Fitting a minibinder to a charged sheet

How can a small protein grip a surface where acidic, basic and greasy side chains sit side by side? Charges need partners to make up for the water they shed, while nonpolar groups need a close fit. That is the problem posed by this largely β-strand site on [ribosomal protein bS18]-alanine N-acetyltransferase from Suttonella indologenes.

Target sequence: MQVQALAVEAQVYSPQAADALAAIWEDGILLAFACWRSVLDEAELLAIAVAPICRGKGLGKRLLSQLIALWQAQALKIIFLEVREHNLIAQSVYKHCGFREIGRRHAYYPPLRNEIEREDAVLMQKEC

Starting minibinder, 94 residues: MPKIIREFEDENGEKSAVEVTDENFQILMKKGNRKLRFRLSRDGKTVLANIQLGDGPFESKEMSIEEALRLALENAPDEELKKVLEELLKEVKQ

Computed backbone of the complex, before any changes:
């Protein structure tokens, strides 16, 4: 319930039953979540979102760092993701966590609210 | 769609996988220095094919499930993988 609501608010992929999911809760309030899927020794981070009241406090980076440790413990070799080209804050967080840009996908994302143009995706990858 | 979750290994030890269920569509395979990843797009209606040559950039193409299976079949490194992909393709054509 709260995970789906946060995914909609953040305009990110909404987790499905088959996805792996990690979440941070405090007093029954969802603070952050991430979801991913894996095949063989590779995984794709499908969504990561932080609740509005917790943004700007490094929670997303902390969650991602914990997930990287988890993925390493699971013997995953490669983690990849896609991110809006203009989401420079998220890209910076990913780069600090060892992700690097490996490609782009033209007009992948629908327009954000009150915008008319589609947005490119930046494809990023981390080797564990 | 039939439920198939299988891993394959070629003569060099390179692994491929097909995971197709009611809730998941993923194919990962390698042929030579080319890697292909197939998964459902974020809206679940199409397949995103990501193609990487060596350590180069990923090229991404969005396509139908049928198109994705045909592309995977063209690039399959293993005969058992080809048979699985052919069976999946027959199911999609129904």
């Amino acid at each position: 319930m709260q995970v789906q609501a946060l995914a909609v608010e953040a305009q990110v992929y909404s987790p499905q039953a088959a996805d792996a999911l990690a979440a941070i809760w405090e007093d029954g309030i969802l603070l952050a979540f991430a979801c991913w899927r894996s095949v063989l020794d590779e995984a794709e981070l499908l969504a990561i979102a932080v609740a509005p009241i917790c943004r700007g406090k490094g929670l997303g980076k902390r969650l991602l760092s914990q997930l990287i440790a988890l993925w390493q413990a699971q013997a995953l070799k490669i983690i990849f993701l896609e991110v809006r080209e203009h989401n420079l804050i998220a890209q910076s967080v990913y780069k600090h966590c060892g992700f690097r840009e490996i490609g782009r996908r033209h007009a992948y994302y629908p327009p954000l609210r009150n915008e008319i143009e589609r947005e490119d995706a930046v494809l990023m990858q981390k080797e564990c | 769609m039939p439920k198939i979750i299988r891993e394959f290994e070629d003569e060099n030890g390179e692994k491929s996988a097909v995971e197709v269920t009611d809730e998941n569509f993923q194919i990962l395979m390698k042929k030579g220095n080319r890697k292909l990843r197939f998964r459902l797009s974020r809206d679940g209606k199409t397949v995103l094919a990501n193609i990487q040559l060596g350590d180069g950039p990923f090229e991404s193409k969005e396509m139908s499930i049928e198109e994705a299976l045909r592309l995977a079949l063209e690039n399959a490194p293993d005969e058992e993988l080809k048979k699985v992909l052919e069976e999946l393709l027959k199911e999609v054509k129904q």

All structures and binding outcomes here are computed, and none comes from an assay. Each design makes its replacements in the reference, the best binder so far, and is compared with it.

I'd welcome your opinion on whether K15F pushes the binder's affinity up or down. Prediction: down. Binder Lys15, in strand 2, rests against target Leu40. Phenylalanine might seem a natural partner for leucine, but the variant has no reliable pose, so contacts cannot explain the loss. Lys15 stays.

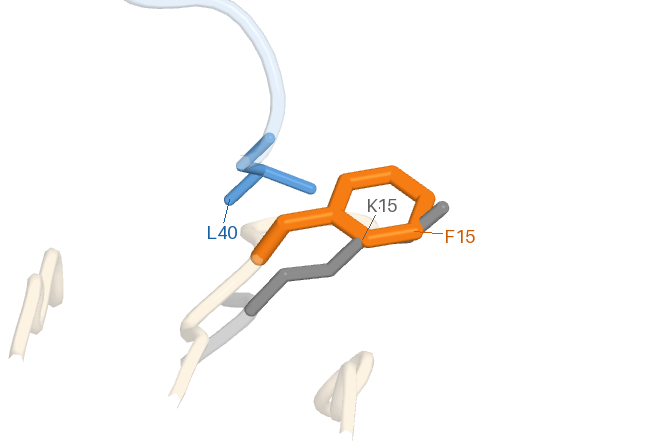
K15F beside target Leu40, with the old side chain gray, the new one orange and target residues blue. Throughout, dashed lines are the polar contacts of just the one model drawn; the text follows the consensus of the predictions, so the two can differ.

Will L48K let the binder engage the target more strongly? Prediction: yes, more strongly. Leu48, in binder strand 5, lies against target Arg105. Lysine keeps that contact, touches target Tyr108 and forms salt bridges with target Glu44 and Glu82, although binder Arg39 gives up its bridge to Glu82. A positive tip probably suits this acidic patch. This design becomes the reference.

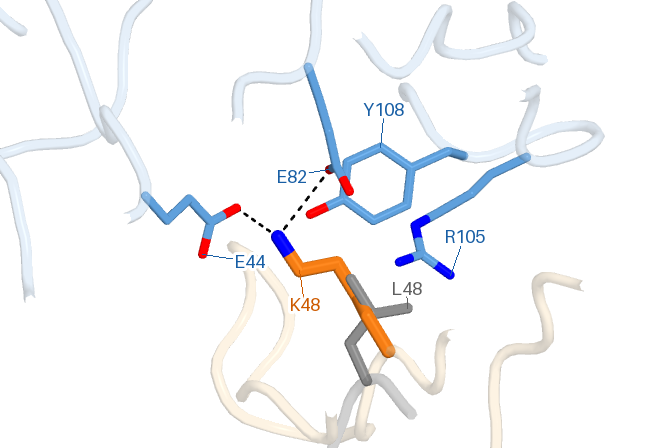
L48K with target Glu44, Glu82, Arg105 and Tyr108.

Would the binder bind better or worse after A17G and E23G together? Prediction: much better. Binder Ala17, in strand 2, packs against target Leu40, and loop residue Glu23 has a backbone hydrogen bond with target Arg37. Both glycines merely graze the target. Elsewhere, binder Gln26 meets target Arg37, binder Lys30 pairs with target Glu42, and binder Arg37 hydrogen-bonds to target Gln125. Glycine's small size and flexibility may let the sheet settle, but neither replacement can be credited alone. Both enter the reference.

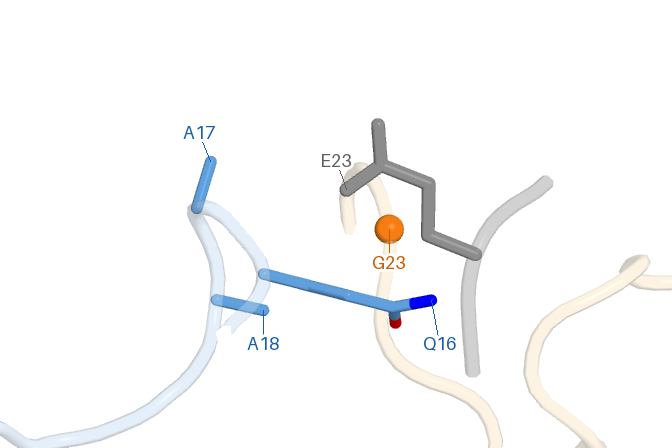
E23G near target Gln16, Ala17 and Ala18.

Is R42P likely to be harmful to binding? Prediction: no, likely beneficial. In the reference, binder loop residue Arg42 makes only a backbone hydrogen bond with target Gln16. Proline instead nestles against target Tyr13 and Gln16, while binder Phe58 and Ser60 gain backbone hydrogen bonds to target Arg104. A stiffer loop may help align the strands. Pro42 is carried forward.

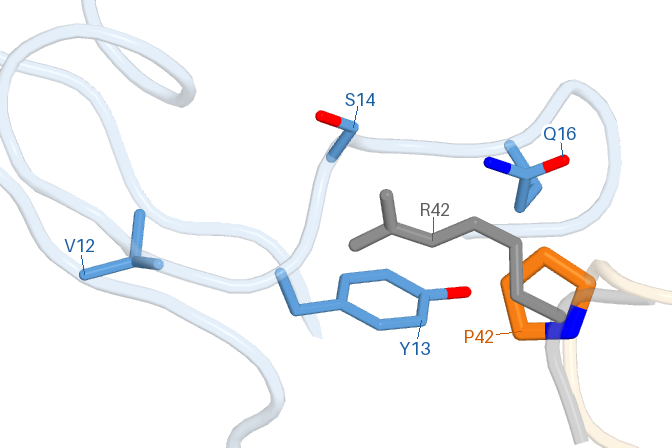
R42P with target Val12, Tyr13, Ser14 and Gln16.

Is the F58L variant predicted to bind more strongly? Prediction: no, far more weakly. Phe58, in binder strand 6, leans on target Ile102 and pairs its backbone with target Ile102 and Arg104. Leucine touches target Ile102 and Leu123, but those backbone bonds vanish, as does binder Ser60's to Arg104. The ring seems to help position the strand, so it stays.

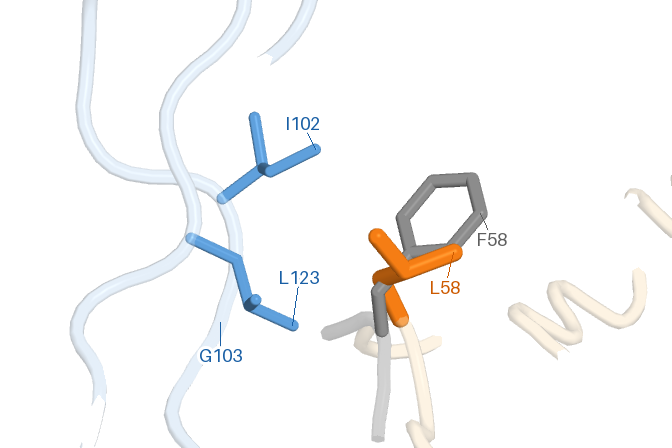
F58L with target Ile102, Gly103 and Leu123.

What is your opinion: does E59P push affinity up or down? Prediction: sharply down. Binder Glu59 hardly touches target Arg104, but it lies between the two strand 6 residues that pair with the target's backbone. Proline lacks an amide hydrogen and probably distorts that strand. No dependable pose emerges, and Glu59 stays.

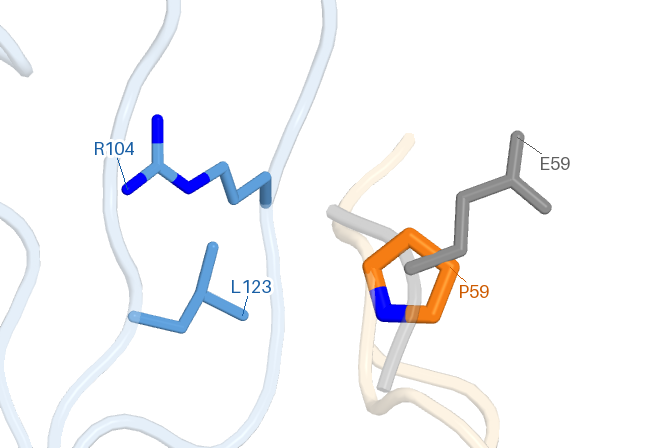
E59P near target Arg104 and Leu123.

Will L28E let the binder engage the target more strongly? Prediction: no, much less strongly. Leu28, in binder strand 3, packs against target Leu40 and Glu42. Glutamate would bring a negative charge to a greasy group and another acid, a plausible reason why the variant finds no convincing pose. Leu28 is retained.

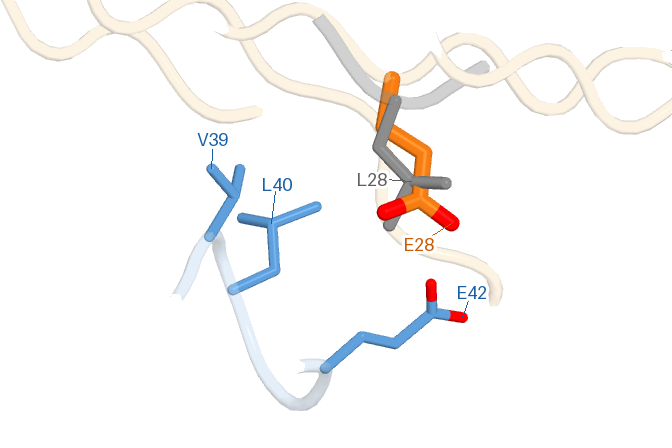
L28E with target Val39, Leu40 and Glu42.

Would binding be better or worse after K48E and E59K together? Prediction: much worse, with no trustworthy pose. Binder Lys48 bridges to target Glu82, so reversing its charge invites repulsion. Binder Lys59 would also put a positive charge near target Arg104. Either could contribute, and neither is kept.

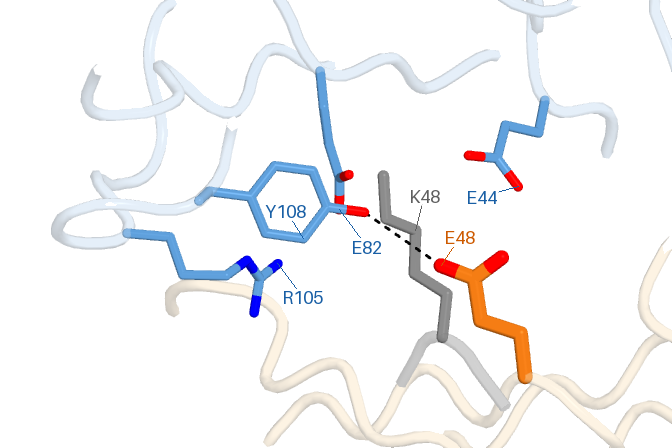
K48E with target Glu44, Glu82, Arg105 and Tyr108.

Is N50D likely to be harmful to binding? Prediction: yes, very harmful. Asn50, in binder strand 5, sits against target Leu123. Aspartate trades this for a salt bridge with target Arg105, and binder Phe58 loses its backbone bond to target Arg104. The bridge may not repay the cost of placing an acid near target Leu123 and Glu82. Asn50 remains.

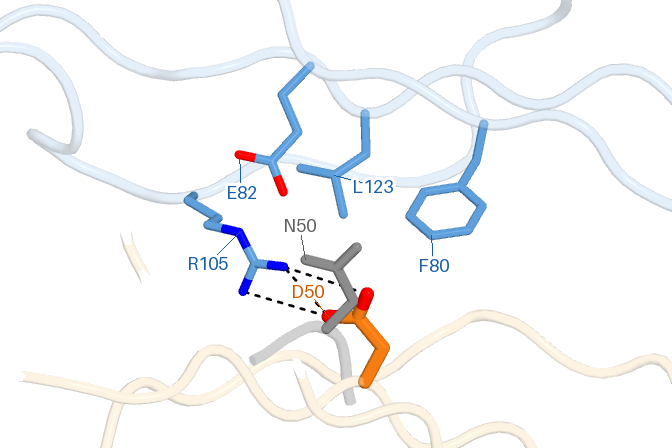
N50D with target Phe80, Glu82, Arg105 and Leu123.

Is the E7A variant predicted to bind more strongly? Prediction: no, it appears comparable. Glu7, in binder strand 1, packs against target Leu40, which alanine scarcely reaches. Binder Leu28 picks up target Val39. The lost contact seems dispensable, but the reference keeps Glu7.

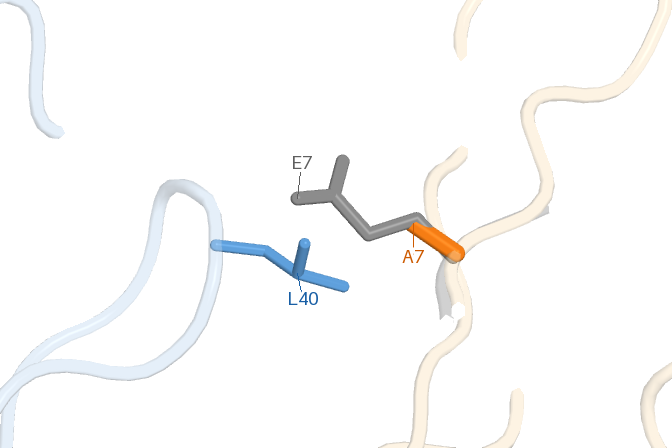
E7A beside target Leu40.

I'd welcome your view on whether K35Y moves affinity up or down. Prediction: down. Lys35, in binder strand 4, only brushes target Glu42 and Ile78. Tyrosine hydrogen-bonds to Glu42 and packs on target Phe80. However, the binder's Arg37, Asn50 and Phe58 lose their links to target Gln125, Leu123 and Arg104, respectively. The bulky ring may displace more useful contacts than it adds. Lys35 stays.

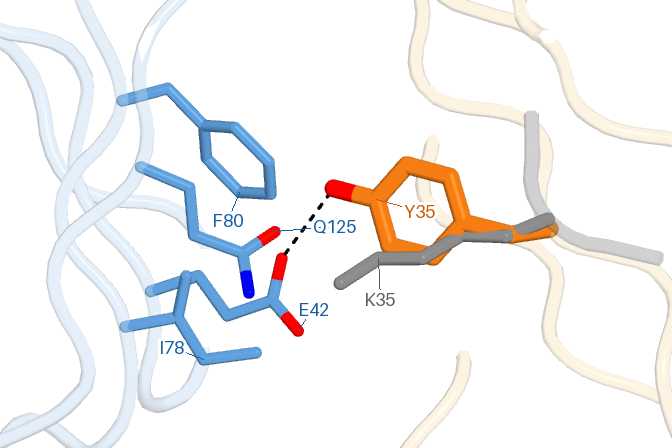
K35Y with target Glu42, Ile78, Phe80 and Gln125.

Will F58Q let the binder engage the target more strongly? Prediction: no, far less strongly. Glutamine keeps the backbone bond to target Ile102 and touches target Leu123. As with leucine, though, binder positions 58 and 60 lose their backbone pairing with target Arg104, and binder Asn50 leaves Leu123. Similar losses with a polar and a greasy substitute suggest that the ring's shape matters. Phe58 is retained.

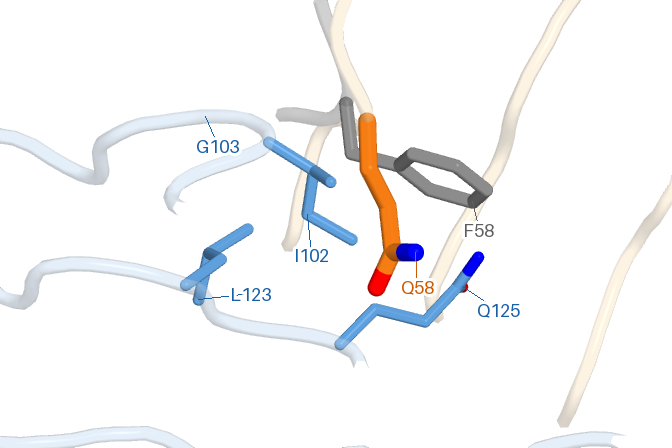
F58Q with target Ile102, Gly103, Leu123 and Gln125.

Would the binder bind better or worse after R39E? Prediction: much worse. Binder Arg39, in strand 4, forms a salt bridge with target Glu44 and lies against target Leu46. Glutamate presumably turns that attraction into repulsion, and the variant has no credible pose. Arg39 stays.

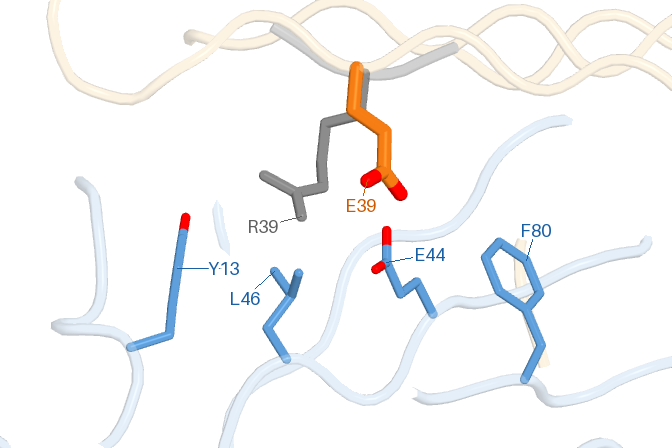
R39E laid onto the reference pose, with target Tyr13, Glu44, Leu46 and Phe80.

Is K48L likely to be harmful to binding? Prediction: yes, severely. Restoring the binder's original leucine exchanges the salt bridge to target Glu82 for packing on target Tyr108, and binder Phe58 loses its backbone bond to target Arg104. Lysine's charge appears worth having even with target Arg105 close by, so Lys48 remains.

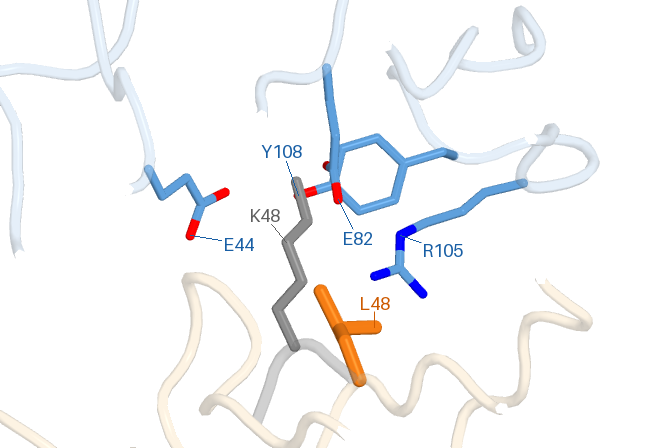
K48L with target Glu44, Glu82, Arg105 and Tyr108.

Is the G23S variant predicted to bind more strongly? Prediction: no, it looks similar. Glycine and serine in this binder loop both just skim target Ala18 and Arg37. There seems to be room for a small side chain, with nothing gained. The reference keeps Gly23.

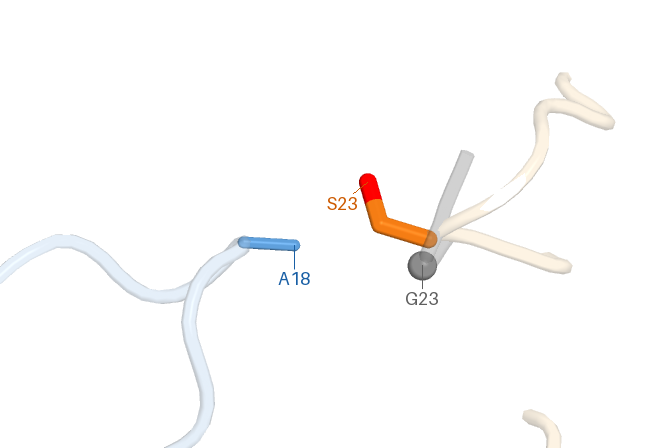
G23S near target Ala18.

In your opinion, does E19M push affinity up or down? Prediction: steeply down. Glu19, in binder strand 2, packs on target Val39. Methionine, though greasier, loses that contact and only grazes target Ser38, while binder Ser60 loses its backbone bond to target Arg104. The contacts do not fully explain so large a drop. Glu19 stays.

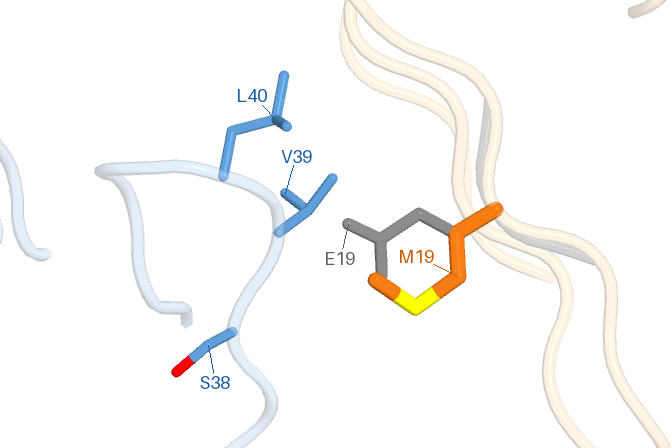
E19M with target Ser38, Val39 and Leu40.

Will E19N let the binder engage the target more strongly? Prediction: no, much less strongly. Asparagine makes no lasting target contact, and binder Phe58 and Ser60 both unpair from target Arg104. Like methionine, it removes a charge and loses target Val39, so glutamate's charge or fit may help orient the binder. Glu19 is kept.

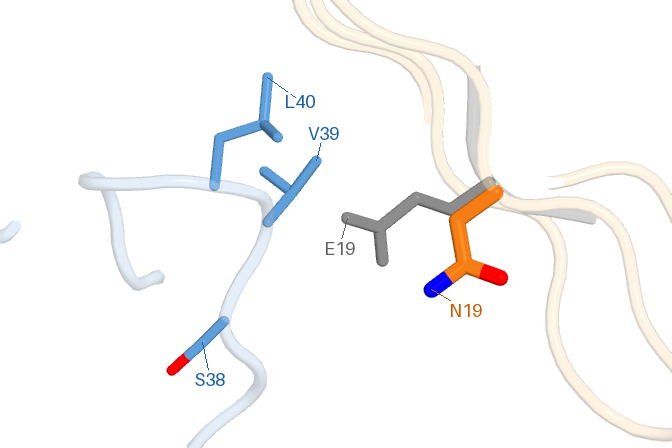
E19N with target Ser38, Val39 and Leu40.

Would binding be better or worse after Q26M and R37F together? Prediction: far worse. In binder strand 3, methionine touches target Arg37 and Val39, just as Gln26 does. In strand 4, binder Arg37 bridges to target Glu42, packs on target Phe80 and hydrogen-bonds to target Gln125. Phenylalanine packs more widely but forms neither polar link, and strand 6 unpairs from target Arg104. The missing arginine is a plausible cause, though the pair cannot be separated. Neither is adopted.

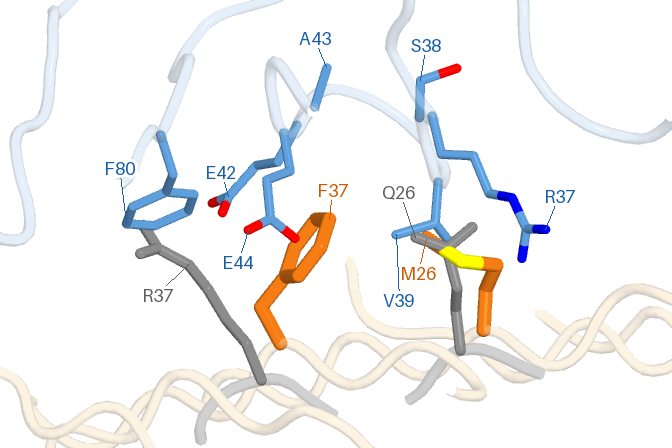
R37F and Q26M with target Arg37, Val39, Glu42, Glu44 and Phe80.

Is R37V likely to be harmful to binding? Prediction: yes, very harmful, with no reliable pose. Valine suits strands but cannot supply the binder arginine's links to target Glu42 and Gln125. Phenylalanine lacks them too, which suggests that this position needs a long, positive hydrogen-bond donor. Binder Arg37 stays.

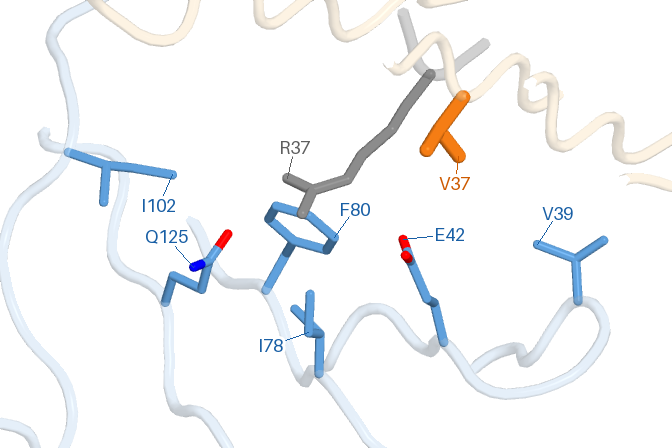
R37V with target Val39, Glu42, Phe80 and Gln125.

The best design overall carries A17G, E23G, R42P and L48K. Its modelled interface is confident, and it is predicted to bind far better than the starting binder.

Final sequence: MPKIIREFEDENGEKSGVEVTDGNFQILMKKGNRKLRFRLSPDGKTVKANIQLGDGPFESKEMSIEEALRLALENAPDEELKKVLEELLKEVKQ

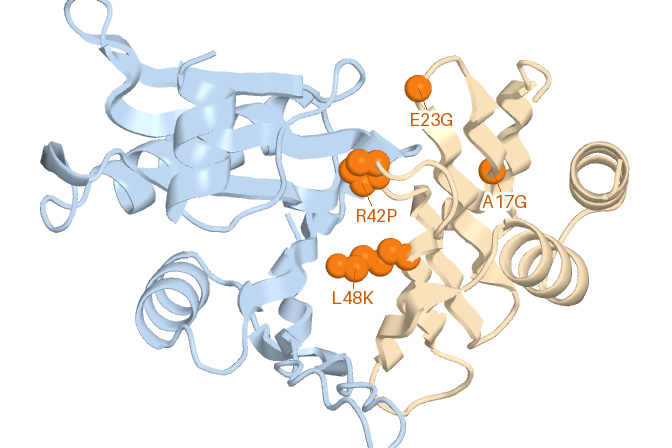
The final complex, with the target pale blue, the binder pale orange and side chains that differ from the start as orange spheres.

For this target, the predictions favor positive side chains facing the acidic patch: binder Arg37, Arg39 and Lys48 opposite target Glu42, Glu44 and Glu82. They also favor strand 6 pairing with the backbone of target Ile102 and Arg104, apparently helped by binder Phe58's ring. Elsewhere on the binder, they prefer greasy Leu28 and Lys15 against target Leu40, Glu19 against target Val39, neutral Asn50 against target Leu123, and Pro42 against target Tyr13. Glycines at binder positions 17 and 23 help as a pair, while position 23 tolerates serine and position 7 alanine.

The predictions argue against acids at binder positions 28, 39 and 50, proline at 59, aromatic rings at 15 and 35, and nonpolar substitutes for the binder's Arg37 or Lys48. They discourage gaining a local contact at the expense of backbone pairing with target Arg104.